The target was a DUF2493 domain-containing protein from a marine sediment metagenome.

Target sequence: MKVGFTGTRQGMTDVQCARLELALKELGATEFHHGDCIGADFQAALIVQGMEGIKIVCHPPENPKFRANVPLRPGDTIFPTRHYIERNHDIVDACEHLLVAPLYNAETQRSGTWATYRYAVSRKLPITIIKR

Starting nanobody, numbered sequentially rather than by an antibody scheme: QVQLVESGGGLVQAGGSLRLSCAASGSIGSFNVKGWYRQAPGKERELVAAIFSFGIAIYADSVKGRFTISRDNAKNTVYLQMNSLKPEDTAVYYCNFVSWNVDGGDPGNYDYWGKGTPVTVSS

The predicted pose of the binder on its target:
């Protein structure tokens, strides 16, 4: 299963990290798509690198200041940088399921993570919210 | 500025053990992730182990059950205990400290690397 991920630059809690790993196992993930951003993307990429059989696909941000630059393994891929909105849509459009690790459990209007969630809803993509 | 210094590398026979240390010096804030990477000649740098600020440890599949990452926050030090060493563990080992959520500061990736400590495992 191709699984997309969105989370915040503040990062995940220990509970969210454990729930992410479990969700990827239960979904039978074979590809993991992330934004190569500091915070949650960095943590998620490290978690996936500690798992077997999951290819990582990086969709990096245009602003190099926020780019995590997670070292790639053989067989992992990286796309060219794109504007952050278009990059987030690419992640949703490439995947069969979206994992959302928000800073707060309640949806907010000025959150890039929740904006990606709303786009996935509009595309009728299955979503799992990784609660704090 | 933060500087990372690795120690504890060297030559060891297969089946042996080494303990790597990485000490941070300078003006030090909190770090979100501390980790160990390795690079063998002609290969890409790869994750060995990482520990999150919350104490969760992540290991590459090739080292699970043999290596243990630990930390001493009072000394700003991270350790890698390497047991049951194999020739394929031969590499230069680098420590890496990462911070991204600086309080009141400019958001960004604050990524620090040590210079590396070589490890050679002979058969």
């Amino acid at each position: 299963m191709k699984v997309g991920f969105t989370g915040t630059r503040q990062g995940m809690t220990d509970v969210q990290c454990a729930r992410l790993e479990l969700a990827l196992k239960e979904l039978g993930a074979t590809e993991f798509h992330h934004g190569d951003c500091i915070g949650a993307d960095f943590q998620a990429a490290l978690i996936v690198q500690g798992m077997e059989g999951i290819k990582i696909v990086c969709h990096p941000p245009e602003n190099p200041k926020f780019r995590a630059n997670v070292p790639l393994r053989p067989g992992d891929t990286i796309f060219p940088t794109r504007h952050y909105i278009e990059r987030n849509h690419d992640i949703v459009d490439a995947c069969e399921h979206l994992l959302v690790a928000p800073l707060y459990n309640a949806e907010t209007q000025r959150s890039g993570t929740w904006a990606t969630y709303r786009y996935a809803v509009s595309r009728k993509l299955p979503i799992t919210i990784i609660k704090r | 500025q933060v500087q990372l210094v690795e120690s504890g590398g060297g030559l060891v026979q297969a089946g042996g053990s080494l303990r790597l240390s990485c000490a941070a010096s300078g003006s030090i804030g909190s770090f979100n992730v501390k980790g160990w990477y390795r690079q063998a000649p002609g290969k890409e740098r790869e994750l060995v182990a990482a520990i999150f600020s919350f104490g969760i440890a992540i290991y590459a599949d090739s080292v699970k059950g043999r290596f243990t990452i630990s930390r001493d926050n009072a000394k700003n030090t991270v350790y890698l205990q390497m047991n049951s060493l194999k020739p394929e563990d031969t590499a230069v080992y680098y420590c890496n400290f990462v911070s991204w959520n600086v309080d009141g500061g400019d958001p960004g990736n604050y990524d620090y690397w040590g210079k590396g400590t070589p490890v050679t495992v002979s058969s």

Every structure and binding outcome described here was predicted by computation, not measured.

## Mutant 1: D111Y

Asp111, in the binder's CDR3, had no steady target contact. What D111Y did was sharply reduce predicted binding. The tyrosine met target Phe42 and Pro71 and hydrogen-bonded to the Ala68 and Asn69 backbone, while binder Trp100 lost target Gln43. These contacts did not readily explain the drop. The starting design remained the template.

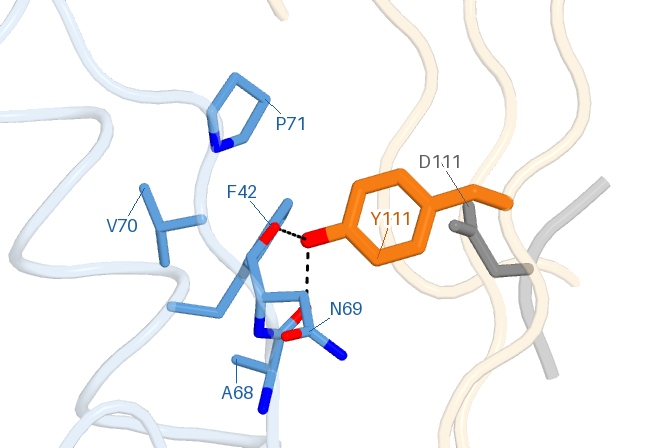
D111Y (old side chain gray, new orange) with target Phe42, Ala68, Asn69 and Pro71 (blue). Here and below, any dashes link polar atoms that lie close in one sampled model; the description keeps to bonds found in a majority of the models.

## Mutant 2: I58A

Ile58 in CDR2 rested against target Ile47. Relative to the template, I58A made the predicted interaction far weaker, and no reliable complex emerged. Alanine was probably too short to maintain the hydrophobic contact.

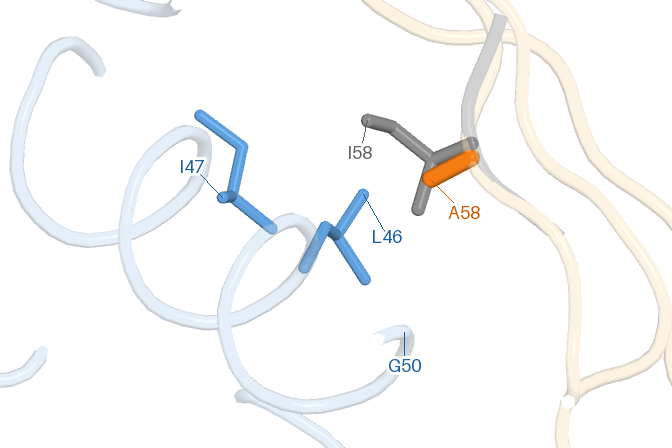
I58A with target Leu46, Ile47 and Gly50.

## Mutant 3: I56Y/N109L/D111Y

Ile56 in CDR2 touched target Asp14. In CDR3, Asn109 touched target Ile38 and hydrogen-bonded to the backbone of Lys65, Arg67 and Ala68; binder Asp111 had no steady partner. With I56Y/N109L/D111Y, the nanobody was predicted to bind more readily, and it became the template.

Tyr56 lay against target Cys17, Ala18 and Ile47 and hydrogen-bonded to Glu21. Leu109 traded hydrogen bonds for nonpolar contact with target Ile38, Phe42 and Ala68. Tyr111 sat much as in mutant 1. Binder Asp61 gained a hydrogen bond to the target's Glu52 backbone, and binder Tyr37 lost target Pro71. Broader packing may have helped, but no single mutation could be credited.

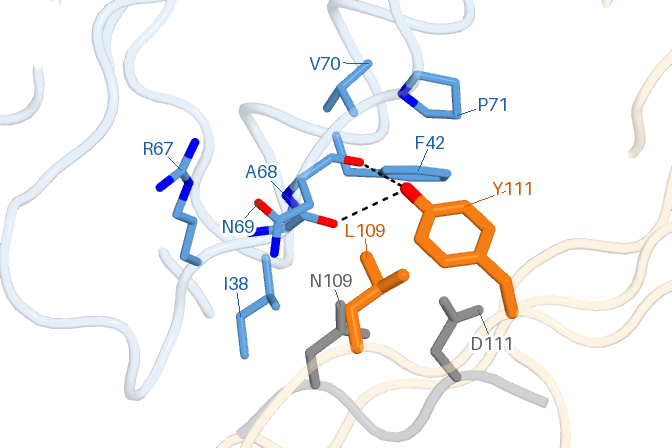
N109L/D111Y with target Ile38, Phe42, Ala68 and Pro71.

## Mutant 4: G29F

Gly29 in CDR1 made no lasting target contact. G29F essentially left predicted binding as it was and was not kept. Phenylalanine found no partner either, apparently lying too far from the interface.

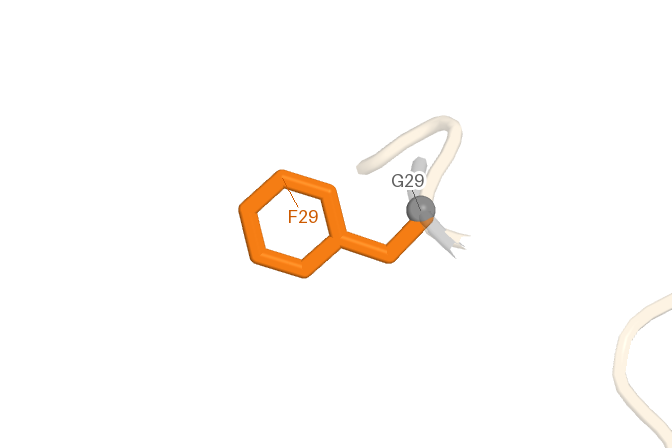
G29F, with no target residue close enough to draw.

## Mutant 5: A50I/F52N/L109P

In CDR2, Ala50 touched target Leu46, and Phe52 sat among target Cys17, Gln43, Leu46 and Ile47. Leu109 met target Ile38, Phe42 and Ala68. Compared with the template, A50I/F52N/L109P greatly weakened the modelled interaction, leaving the binder's placement uncertain. Crowding at 50, ring loss at 52 or proline's backbone constraint could each have contributed.

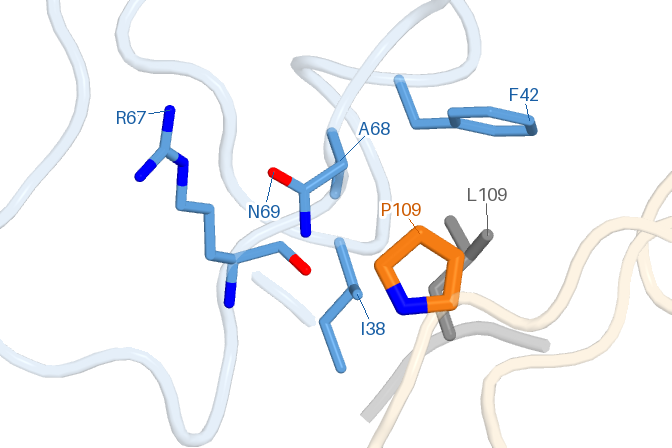
L109P with target Ile38, Phe42 and Ala68.

## Mutant 6: Y56V/L109F/Y111W

Tyr56 hydrogen-bonded to target Glu21, while Leu109 and Tyr111 both touched target Phe42. Carrying Y56V/L109F/Y111W, the nanobody was expected to bind much less readily. Val56 had no steady contact, Phe109 kept leucine's partners, and Trp111 lacked the hydrogen bond to target Asn69. Binder Pro107 also lost target Phe66. Shortening residue 56 was a plausible cause, though not an isolated one.

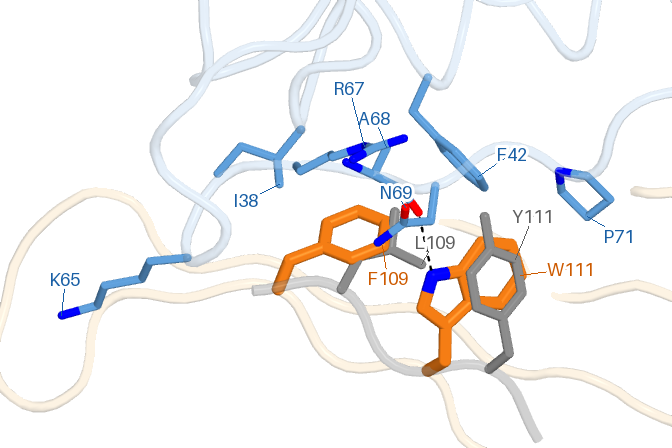
L109F/Y111W with target Ile38, Phe42, Ala68 and Pro71.

## Mutant 7: W100F

Trp100 in CDR3 covered target Ile38, Gly39, Phe42 and Gln43. In effect, W100F left computed binding unchanged, and the template kept tryptophan. Phe100 reached only target Gly39 and Phe42, and binder Val102 lost target Arg9, suggesting that the smaller ring preserved the contacts that mattered.

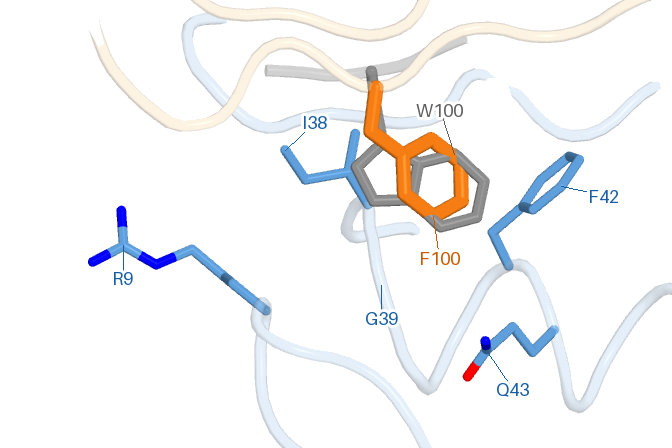
W100F with target Ile38, Gly39, Phe42 and Gln43.

## Mutant 8: F52L/Y56L/W100I

Phe52 and Tyr56 shared target Cys17 and Ile47, and Trp100 lay against target Phe42. Relative to the template, F52L/Y56L/W100I made the predicted interaction far weaker, with no dependable binding geometry. All the replacements were hydrophobic, so hydrophobicity alone apparently could not replace the rings' size and shape.

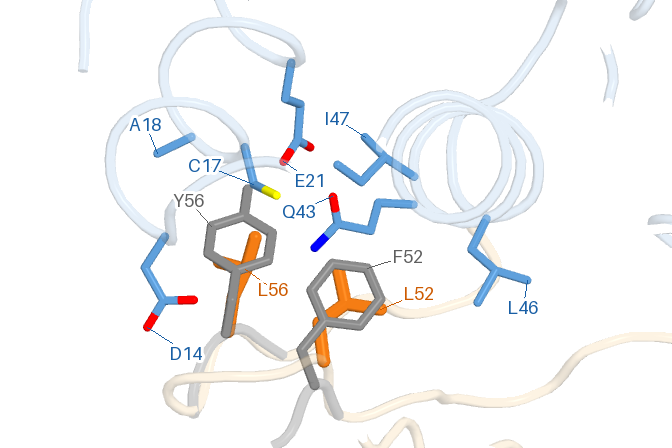
F52L/Y56L with target Cys17, Glu21, Leu46 and Ile47.

## Mutant 9: L109I

Leu109 contacted target Ile38, Phe42 and Ala68. With L109I, the nanobody was predicted to bind more readily, and this became the template. Isoleucine had the same partners, so contacts alone did not explain the gain; its β-branching may have improved the fit or steadied CDR3.

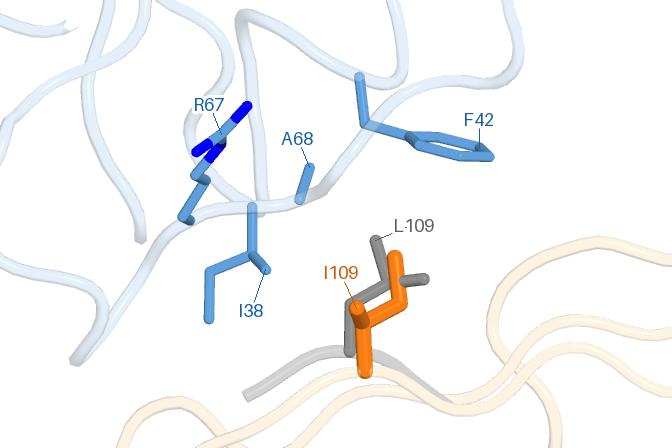
L109I with target Ile38, Phe42 and Ala68.

## Mutant 10: F54N

Phe54 in CDR2 leaned on target Thr13, Asp14 and Cys17. What F54N did was boost predicted binding, and it joined the template. Asn54 still touched target Asp14 and hydrogen-bonded to the Met12 backbone, although binder Val102 lost target Ile38. A small amide probably suited this polar spot better than a nonpolar ring.

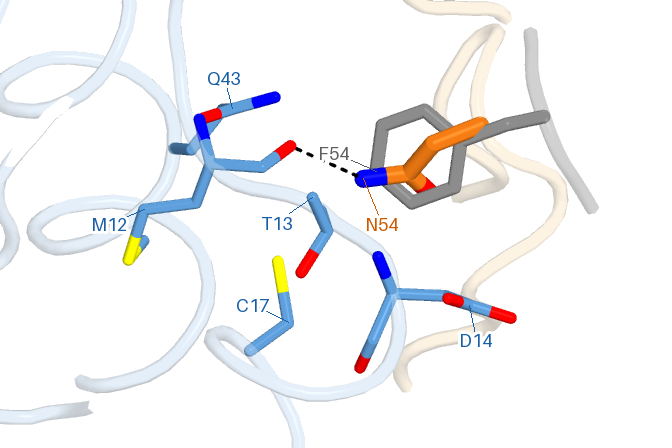
F54N with target Met12, Thr13 and Asp14.

## Mutant 11: Y111F

Tyr111 touched target Phe42 and Pro71 and hydrogen-bonded to the Ala68 and Asn69 backbone. Y111F made the modelled interaction neither stronger nor weaker than the template's, and tyrosine stayed. Phenylalanine kept the ring contacts without the hydrogen bonds, suggesting that the hydroxyl added little.

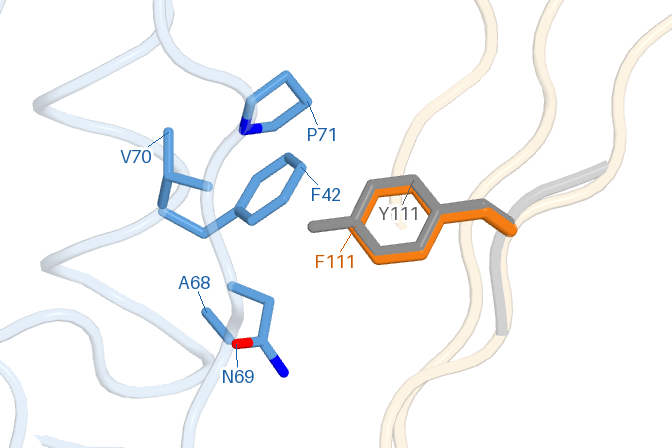
Y111F with target Phe42, Ala68, Asn69 and Pro71.

## Mutant 12: I109E

Ile109 nestled against target Ile38, Phe42 and Ala68. Given I109E, the nanobody was expected to bind less readily. Glutamate reached the same residues, but binder Leu47 lost target Leu46 and binder Tyr111 lost target Pro71. Placing a charge on a nonpolar patch likely cost more than binder Pro107 recovered by touching target Lys65 and Phe66.

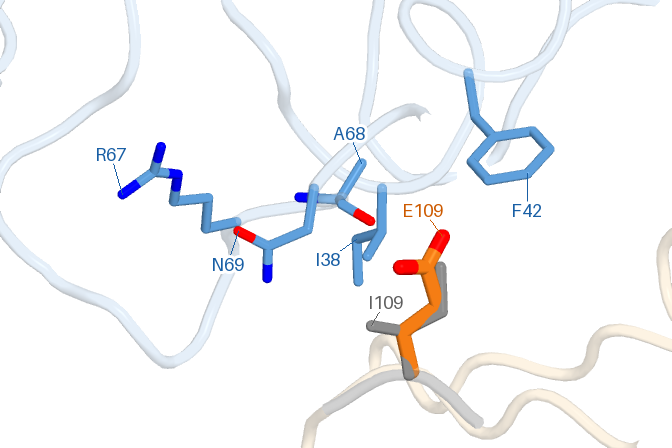
I109E with target Ile38, Phe42 and Ala68.

## Mutant 13: F52T/W100L/N101W

Phe52 sat against the target's helices, Trp100 covered target Ile38, Gly39 and Phe42, and CDR3's Asn101 grazed target Ile38 and Phe66. The effect of F52T/W100L/N101W was to cut predicted binding severely. The binder could not be placed reliably, perhaps because the rings at 52 and 100 were gone, though bulk at 101 may also have interfered.

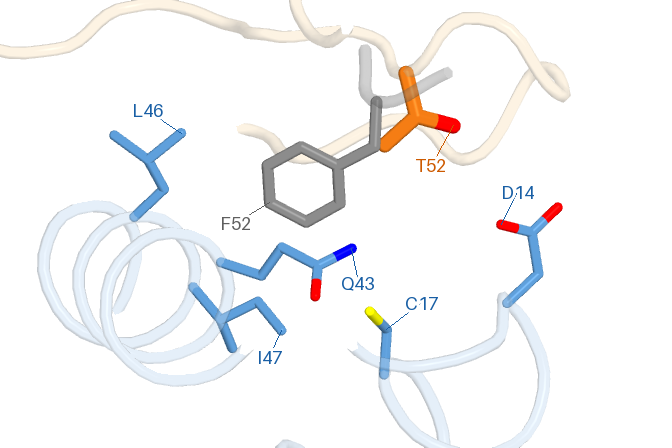
F52T with target Cys17, Gln43, Leu46 and Ile47.

## Mutant 14: Y56L

Tyr56 spanned target Asp14, Cys17, Ala18 and Ile47 and hydrogen-bonded to Glu21. Against the template, Y56L made the computed interaction much weaker. Leucine retained only target Cys17, and binder Leu47 lost target Leu46. Like valine earlier, leucine presumably lacked the reach and hydroxyl that suited tyrosine to this site.

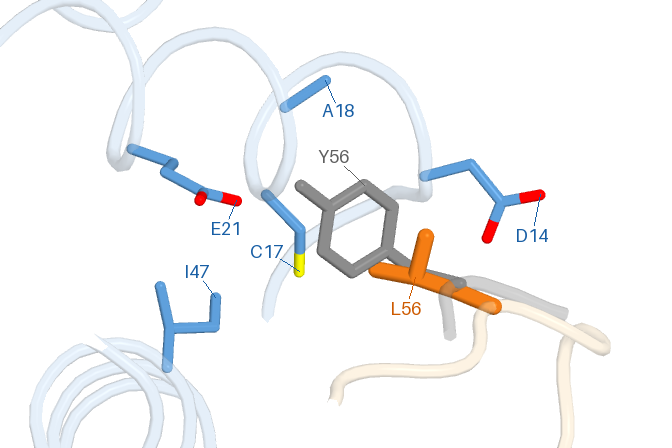
Y56L with target Cys17, Ala18, Glu21 and Ile47.

## Mutant 15: F52W

Phe52 fitted among target Cys17, Gln43, Leu46 and Ile47. With F52W, the nanobody was predicted to bind far less readily. Tryptophan kept only Gln43 and Leu46. Binder Asn54 lost target Met12 and Asp14, and binder Leu47 lost target Leu46. A new hydrogen bond from Tyr56 to the target's Ala18 backbone did not compensate. The larger ring probably displaced its neighbors.

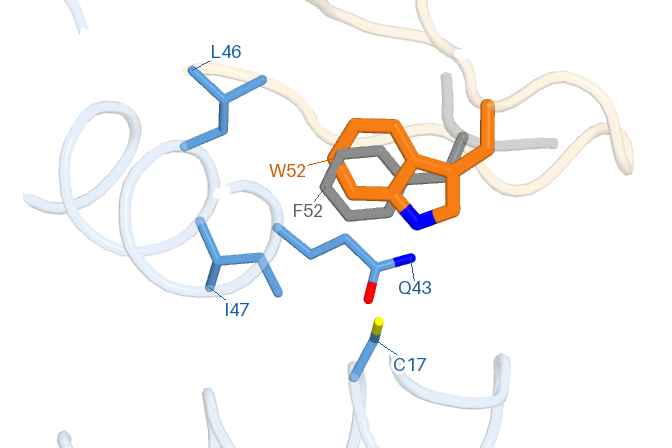
F52W with target Cys17, Gln43, Leu46 and Ile47.

## Mutant 16: N54Y/V102D/G104R

Asn54 hydrogen-bonded to target Met12. In CDR3, Val102 skimmed target Arg9, Gln10, Ile38 and Phe66, and Gly104 brushed target Lys65 and Phe66. What N54Y/V102D/G104R did was greatly reduce predicted binding. Tyr54 lost the hydrogen bond and only grazed target Asp14, Asp102 remained peripheral, and Arg104 approached target Arg9. Both the lost bond and charge repulsion may have contributed.

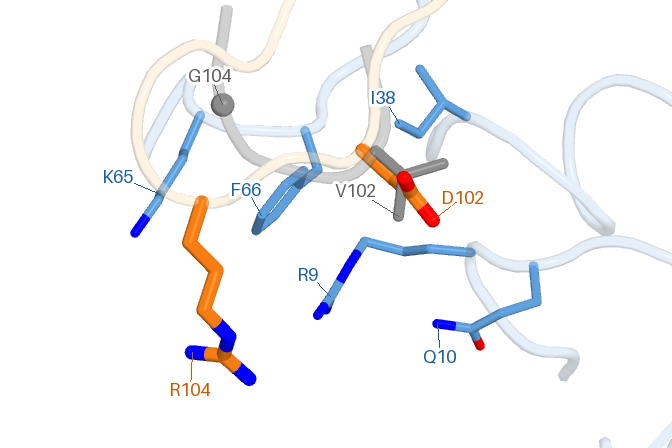
V102D/G104R with target Arg9, Gln10, Lys65 and Phe66.

## What the predictions favored

The best design was mutant 10, carrying F54N/I56Y/N109I/D111Y, and it was predicted to bind far better than the starting nanobody.

Final sequence: QVQLVESGGGLVQAGGSLRLSCAASGSIGSFNVKGWYRQAPGKERELVAAIFSNGYAIYADSVKGRFTISRDNAKNTVYLQMNSLKPEDTAVYYCNFVSWNVDGGDPGIYYYWGKGTPVTVSS

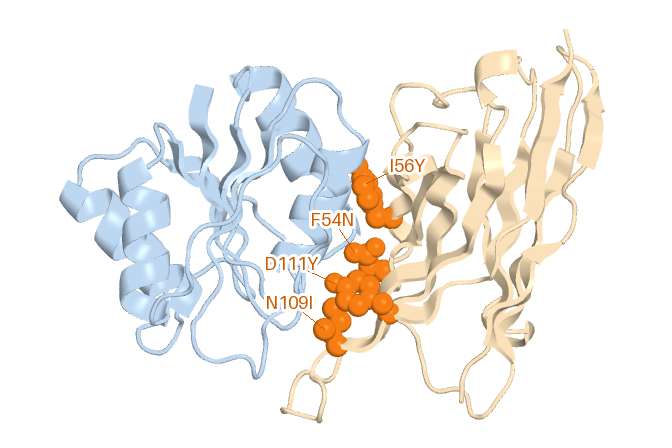
The final complex, with the target pale blue, the binder pale orange and mutated side chains as orange spheres.

Against the target's helices, the predictions favored a closely fitted CDR2: phenylalanine at 52, tyrosine at 56 reaching target Glu21, and isoleucine at 58 on target Leu46 and Ile47. At 54, they preferred a small polar residue bonding to the target's Met12 backbone.

Around target Phe42, they favored aromatic rings at binder positions 100 and 111, where phenylalanine also served, and a branched hydrophobic residue at 109, preferably isoleucine. Context mattered, since D111Y alone was harmful.

The changes to avoid were resizing Phe52, shortening residue 56 or 58, placing a negative charge at 109 and, less certainly, bringing a positive charge near target Arg9.